The target is the cold-shock DNA-binding domain-containing protein CspA from Archaea.

Target sequence: MPQGTVKWFNRVKGFGFIEKEDGNDVFVHKSDVSGTIDEGDEVEYELGESPDGRACATNVSKVE

Starting nanobody, numbered sequentially: EVKLVESGGGLVQPGGSLRLSCAASGFTVEEYLIGWYRQTPGKQRDLVADIFSERHTNYGDSVKGRFTISRDNTKNTVYLQMNSLKPEDTAVYYCARLDTDDTGWSDYWGQGTQVTVSS

Co-folded model of the target and the binder:
């Protein structure tokens, strides 16, 4: 699975961005996260796309 | 009523610049993730740039270093400054607001403004 680092995450709004190792930042919403994540956490994820074409991270979890 | 109105598009020569505006009403831009996406016929919308705060901005790879997103909270408007324009930047540019709740998210889209880069 791809890995990245949480660039920032707003707990009140429930979304943030993951900095990919080899590309653009990718959007993540808390509904796609197992557990909790914060800025600086290393995560693994899958790339997804909304019906309107917005790239998003899915199956996001913190790397142990 | 929530509205997003894009403006500032047009025809420009390669190497030129344009500034797009996304004027918002019915909500305050400061409280939301607002972004610019672009679409060519037959393709999906691609992220150009988005902004949640001055410290929280994101850019597509193909526009990094050339485009700058900013906002003016007193005018409730988000801007996209586009420099060093290339023919491949030709697209319809849409402004979008991210809507979220505890269970999910979706986007609210404007109507779009055409940018054409051609000699």
């Amino acid at each position: 699975m791809p890995q990245g680092t949480v660039k920032w995450f707003n707990r009140v709004k429930g979304f943030g961005f993951i900095e990919k190792e080899d590309g653009n930042d990718v959007f993540v919403h808390k509904s796609d996260v197992s557990g909790t994540i914060d800025e600086g956490d290393e995560v693994e994820y899958e790339l997804g796309e909304s019906p309107d074409g917005r790239a998003c991270a899915t199956n996001v979890s913190k790397v142990e | 009523e929530v509205k997003l109105v894009e403006s500032g598009g047009g025809l420009v020569q390669p190497g030129g610049s344009l500034r797009l505006s996304c004027a918002a009403s019915g909500f305050t831009v400061e409280e939301y993730l607002i972004g610019w996406y672009r679409q060519t016929p037959g393709k999906q919308r691609d992220l150009v740039a988005d902004i949640f705060s001055e410290r929280h901005t994101n850019y597509g790879d193909s526009v990094k270093g050339r485009f700058t997103i900013s906002r003016d909270n007193t005018k409730n408007t988000v801007y996209l400054q586009m420099n060093s324009l290339k023919p491949e930047d030709t697209a319809v540019y849409y402004c979008a607001r991210l809507d979220t709740d505890d269970t999910g998210w979706s986007d609210y889209w404007g109507q779009g403004t055409q940018v054409t880069v051609s000699s």

All structures and effects described here are computational predictions, and none has been confirmed by experiment.

The first design changes T to L at position 100 in the binder's CDR3, and it underperforms the starting sequence in silico. T100 hydrogen-bonds to the backbone of target K13 and rests against target H29, whereas the leucine variant has no reliable placement. A small polar side chain probably suits this spot, and the starting sequence remains the current lead.

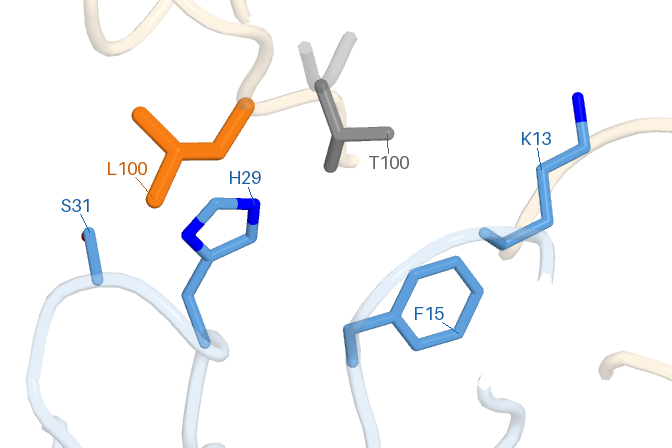
T to L at position 100, with the old side chain gray, the new one orange and target K13, F15, H29 and S31 blue. These views use one predicted model apiece and draw its polar contacts as dashes; the text goes by what most predictions agree on, which may be fewer bonds.

In CDR2, E to D at position 54 and H to L at position 56 together are computed to be about neutral. Neither acid at 54 holds a steady contact, and leucine lies against target W8 as histidine did, so that contact seems not to need a ring. Binder E31 loses its backbone hydrogen bond to target K13. Neither mutation is kept.

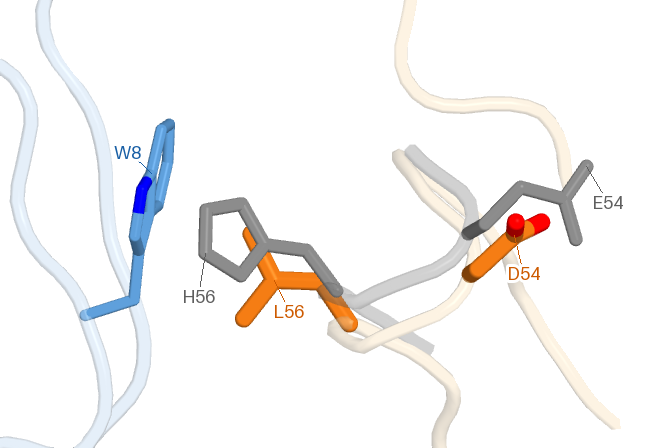
H to L at position 56 and E to D at position 54, with target W8.

The next design combines E to D at position 31, H to Y at position 56 and D to E at position 107, one in each CDR, and is predicted to destabilize the complex. D31 keeps the backbone bond to target K13, but Y56 leaves target W8 for F17. E107 retains the salt bridge to target R54 while approaching the like charge of target D52. Either the shifted packing or the repulsion could be responsible.

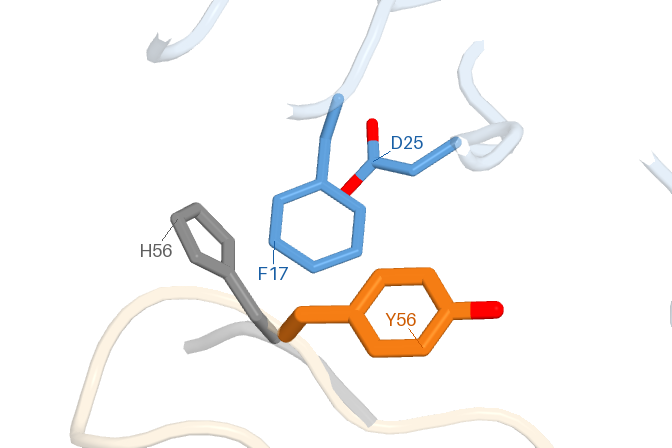
H to Y at position 56 near target F17 and D25, with the old binder laid onto the new pose.

Changing E to Y at position 31 and L to W at position 98 is computed to be strongly unfavorable. In the current lead, L98 of CDR3 sits on target F15 and F27; the variant finds no dependable pose. Tryptophan may be too bulky there, though its effect cannot be separated from that of Y31.

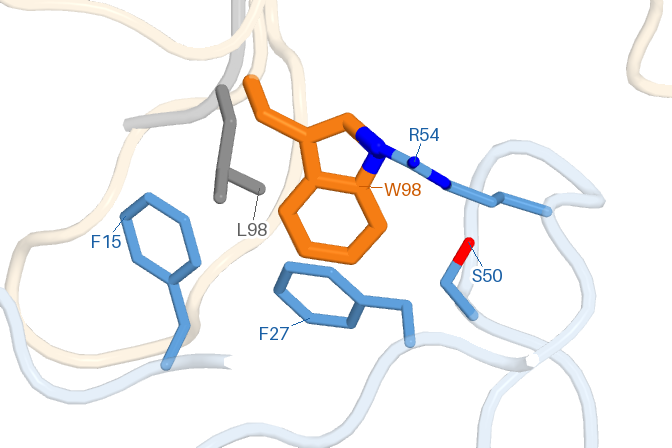
L to W at position 98, with target F15, F27, S50 and R54.

On its own, H to K at position 56 underperforms badly in silico. The histidine lay against target W8, and with lysine the binder cannot be placed confidently. Since leucine was tolerated, the flexible positive side chain is a likelier problem than the missing ring.

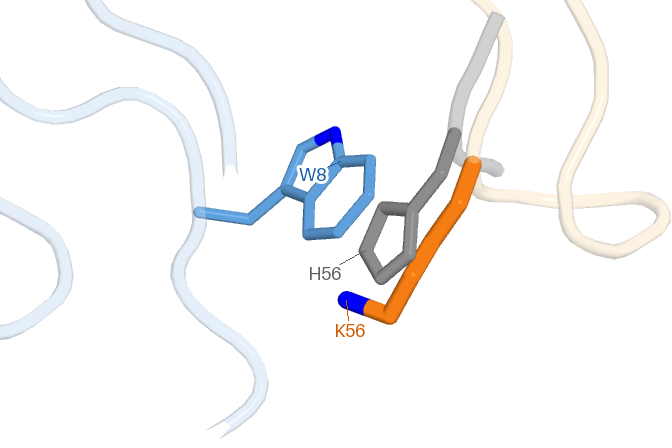
H to K at position 56, with target W8.

Mutating D to L at position 107 leaves predicted stability essentially unchanged. The salt bridge to target R54 gives way to packing against target D52, while binder W109 loses its hydrogen bond to D52 and binder L33 reaches target F27. That salt bridge appears dispensable, but the current lead stays.

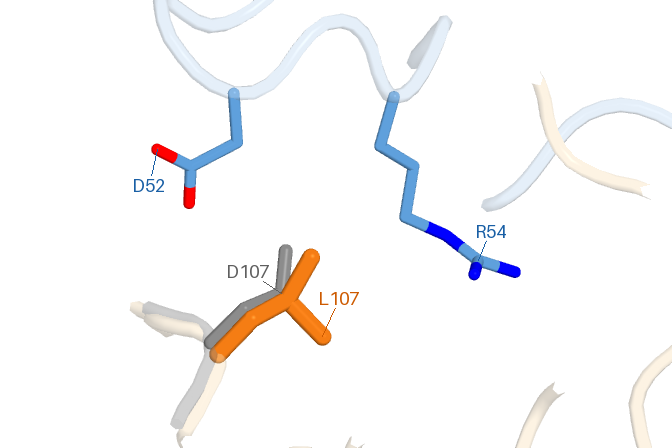
D to L at position 107, with target D52 and R54.

A design with L to K at position 33, F to I at position 52 and L to D at position 98 is predicted to destabilize the complex severely. All three original residues meet target F15, with L33 also covering target F17, F52 target W8 and K13, and L98 target F27. No convincing pose remains, plausibly because burying charges against aromatic rings costs them their hydration.

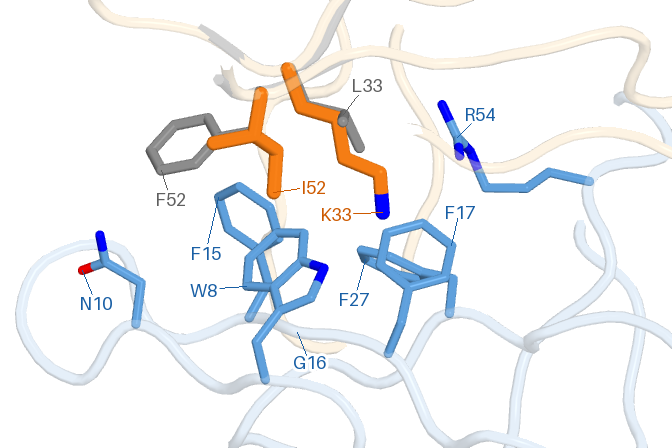
F to I at position 52 and L to K at position 33, laid onto the earlier pose, with target W8, F15, F17 and F27.

In CDR3, G to I at position 104 is computed to be unfavorable. The glycine backbone hydrogen-bonds to target H29; isoleucine only grazes that histidine, and binder T100 stops packing against it too. A beta-branched residue may distort this part of the loop.

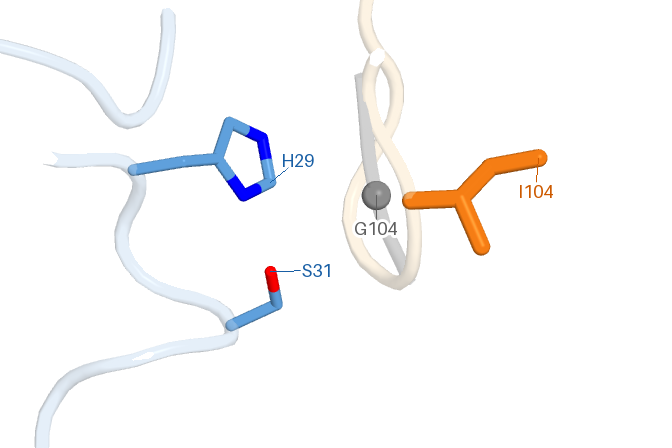
G to I at position 104, with target H29 and S31.

Pairing L to N at position 98 with T to Q at position 100 underperforms by a wide margin in silico. The originals engage target F15, F27, K13 and H29, while the variant's placement is uncertain. An amide is probably a poor substitute for leucine on the phenylalanines, although Q100 may share the blame.

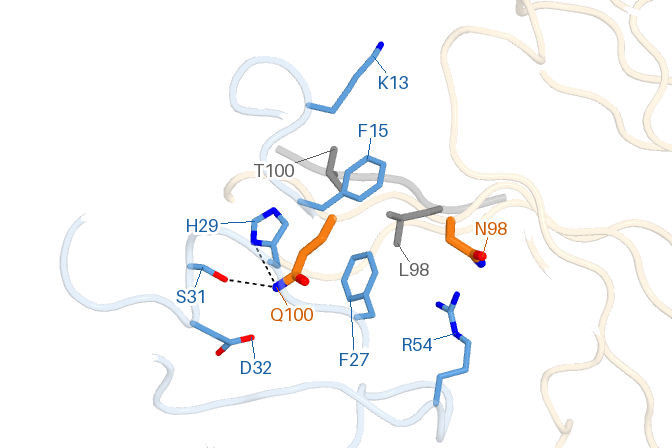
T to Q at position 100 and L to N at position 98, with target K13, F15, F27 and H29.

Next, E to A at position 31 with D to F at position 50 is predicted to destabilize the complex, and the pose is unreliable. E31 bonds to target K13 through its backbone, which alanine could also offer. D50 in CDR2 forms a salt bridge with target R54 that phenylalanine cannot, making this mutation the stronger suspect.

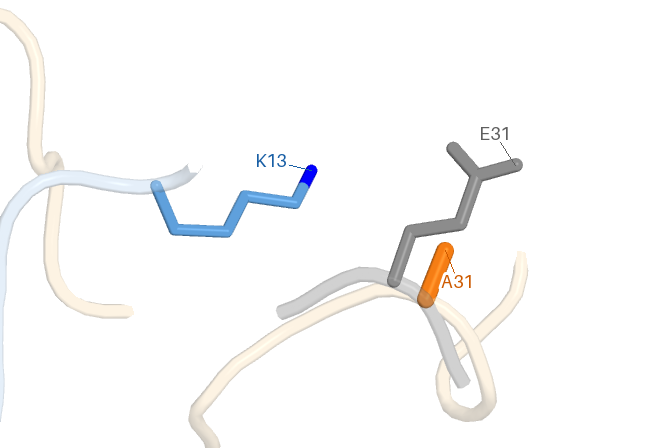
E to A at position 31, with target K13.

The combination of T to I at position 57, D to Y at position 101 and D to E at position 102 is computed to be highly unfavorable. Originally, the backbones of T57 and D101 bond to target K7 and H29 respectively, and D102 pairs with target K30. Without a trustworthy new pose, the damage cannot be assigned.

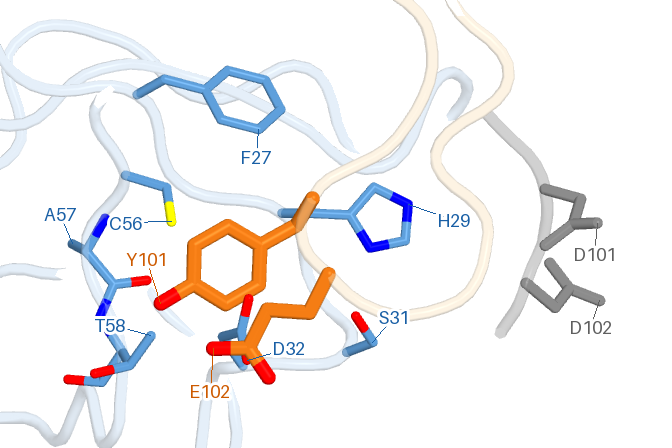
D to Y at position 101 and D to E at position 102, laid onto the earlier pose, with target F27, H29, S31 and D32.

Another design carries T to A at position 28, H to N at position 56 and D to Y at position 101, and it underperforms in silico. Position 28 has no steady contact either way, and N56 still meets target W8. Y101 trades the backbone bond to target H29 for glancing contacts with target V12, K13 and K30. Binder D102 also loses target K30 and binder W105 loses target R54, suggesting a disturbed CDR3.

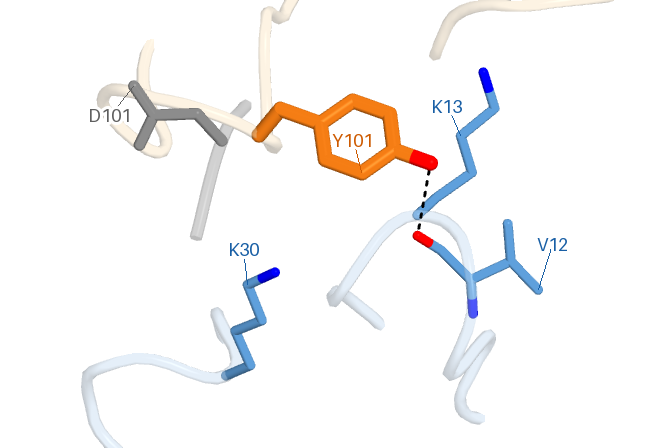
D to Y at position 101, with target V12, K13 and K30.

In CDR2, N to F at position 58 is predicted to stabilize the complex, and this design becomes the current lead. Local contacts do not explain why: N58 lay against target F17 and D25, while F58 has no consistent partner here. Elsewhere, binder L33 gains target F27 and the binder T103 backbone bonds to target S31. Binder Y37 loses its packing on target R54, D107 loses its salt bridge and nears target D52, and binder W109 loses its hydrogen bond. The interface may be resettling as a whole.

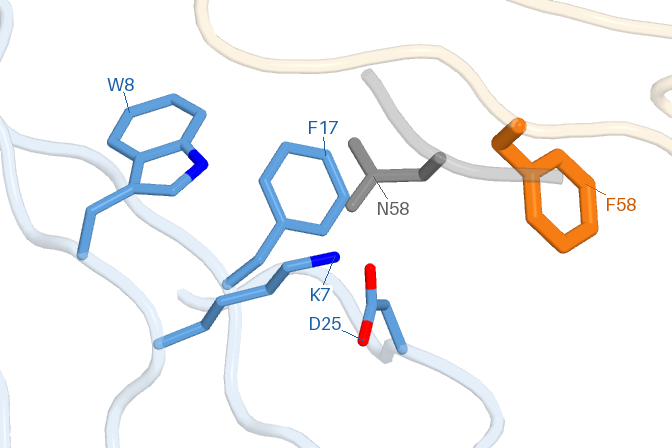
N to F at position 58, with target K7, W8, F17 and D25.

On that background, F to L at position 52 with G to F at position 104 is computed to be very unfavorable. L52 keeps target W8 and F15, but F104 merely brushes target H29, and the backbone bonds to target H29 and S31 from binder positions 104 and 103 disappear. Binder H56 also moves from target W8 to D25. Both loops change, so neither mutation can be singled out.

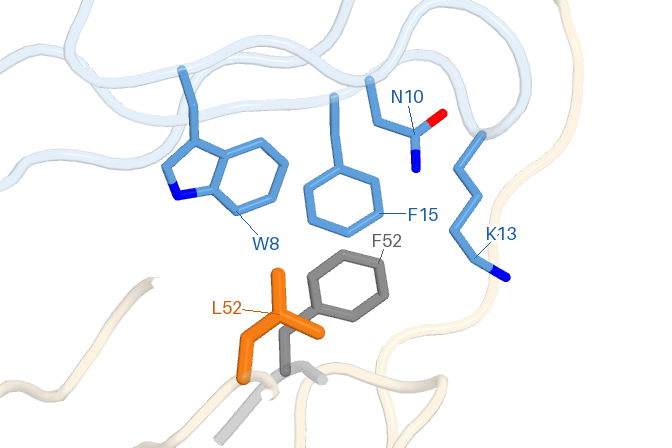
F to L at position 52, with target W8, N10, K13 and F15.

Alone, D to E at position 102 underperforms the current lead in silico. Aspartate packs and forms a salt bridge with target K30, whereas glutamate only skims target H29. The charge is the same, so the extra length probably spoils the geometry.

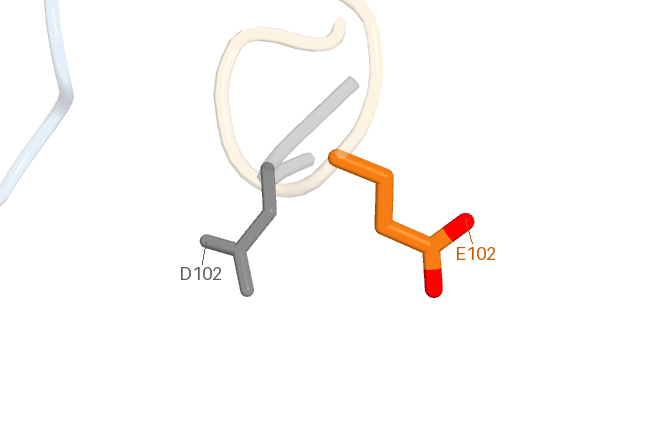
D to E at position 102, with the old binder laid onto the new pose and no target residue close enough to draw.

Combining G to Y at position 104 with D to T at position 107 is computed to be favorable, and both mutations join F58 in the current lead. T107 replaces an acid beside target D52 with hydrogen bonds to target D52 and R54. In the binder framework, Y37 regains its packing on R54 and Q44 meets target E49 and A55. Y104 gives up the backbone bond and hardly touches target H29, and binder H56, K64 and T100 lose contacts with target F17, N24 and K13 respectively. Threonine looks the likelier source of the gain, but it is not tested alone.

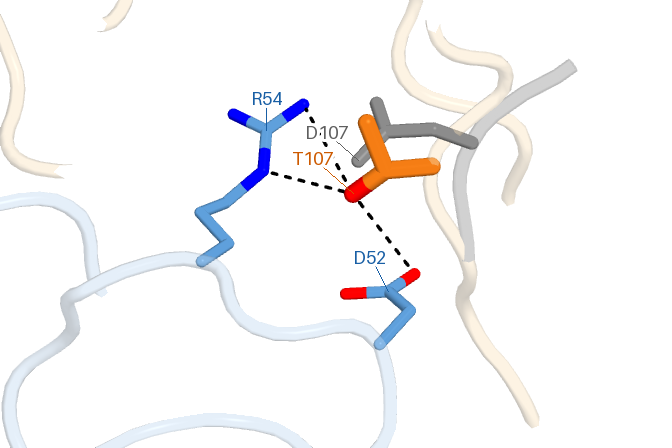
D to T at position 107, with target D52 and R54.

Together, H to V at position 56, Y to N at position 59 and L to Y at position 98 are predicted to destabilize the complex greatly. V56 loses the packing and hydrogen bond with target W8, N59 loses the backbone bonds to target D25, and Y98 keeps target F27 and R54 but leaves F15. Other binder residues pick up the target's aromatics, yet framework Q44 and R45 lose contacts, suggesting a shift into a poorer fit.

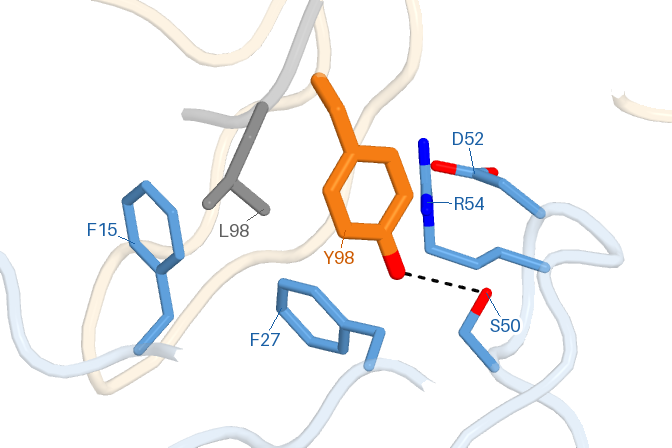
L to Y at position 98, with target F15, F27, S50, D52 and R54.

A CDR2 design with F to V at position 52, R to G at position 55 and H to L at position 56 outperforms the current lead in silico and replaces it. V52 still covers target W8 and F15, though no longer K13, L56 stays against W8 without the hydrogen bond, and position 55 has no steady contact before or after. Binder S53 and E54 gain hydrogen bonds to target K13 and N10 respectively. Smaller side chains and a flexible glycine may let the loop settle closer.

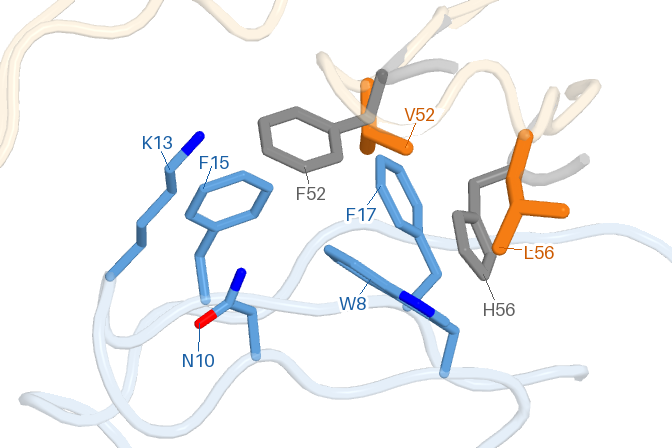
F to V at position 52 and H to L at position 56, with target W8, N10, K13, F15 and F17.

This design is the best overall. It carries V52, G55, L56, F58, Y104 and T107, has a confidently predicted interface and far outperforms the start in silico.

Final sequence: EVKLVESGGGLVQPGGSLRLSCAASGFTVEEYLIGWYRQTPGKQRDLVADIVSEGLTFYGDSVKGRFTISRDNTKNTVYLQMNSLKPEDTAVYYCARLDTDDTYWSTYWGQGTQVTVSS

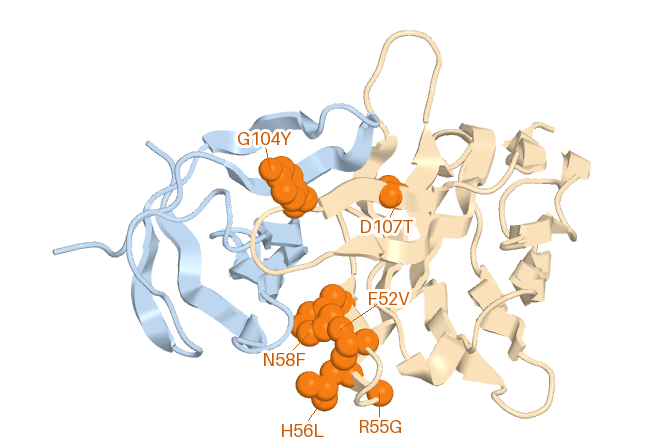
The whole final complex, with the target pale blue, the binder pale orange and the side chains that differ from the start as orange spheres.

The predictions favor a binder that covers target W8, F15, F17 and F27 with hydrophobic side chains: leucines at 33, 56 and 98, valine at 52 in the remodelled CDR2, and F58, which in the final model lies against target K7, W8, F17 and D25. Binder W105 adds a large ring spanning target F27, H29 and R54.

Around that core they favor well-matched polar groups: binder D50 and Y37 on target R54, a neutral hydroxyl at 107 beside target D52, threonine at 100 by target H29, and backbone bonds from binder R45, Y59 and D101. Aspartate is preferred to glutamate at 102, although its salt bridge is absent from the final model. The predictions argue against lysine at 56, leucine at 100 and isoleucine at 104 and, less directly because these come in combination, against a charge at 33, losing the acid at 50, or polar or bulky replacements at 98.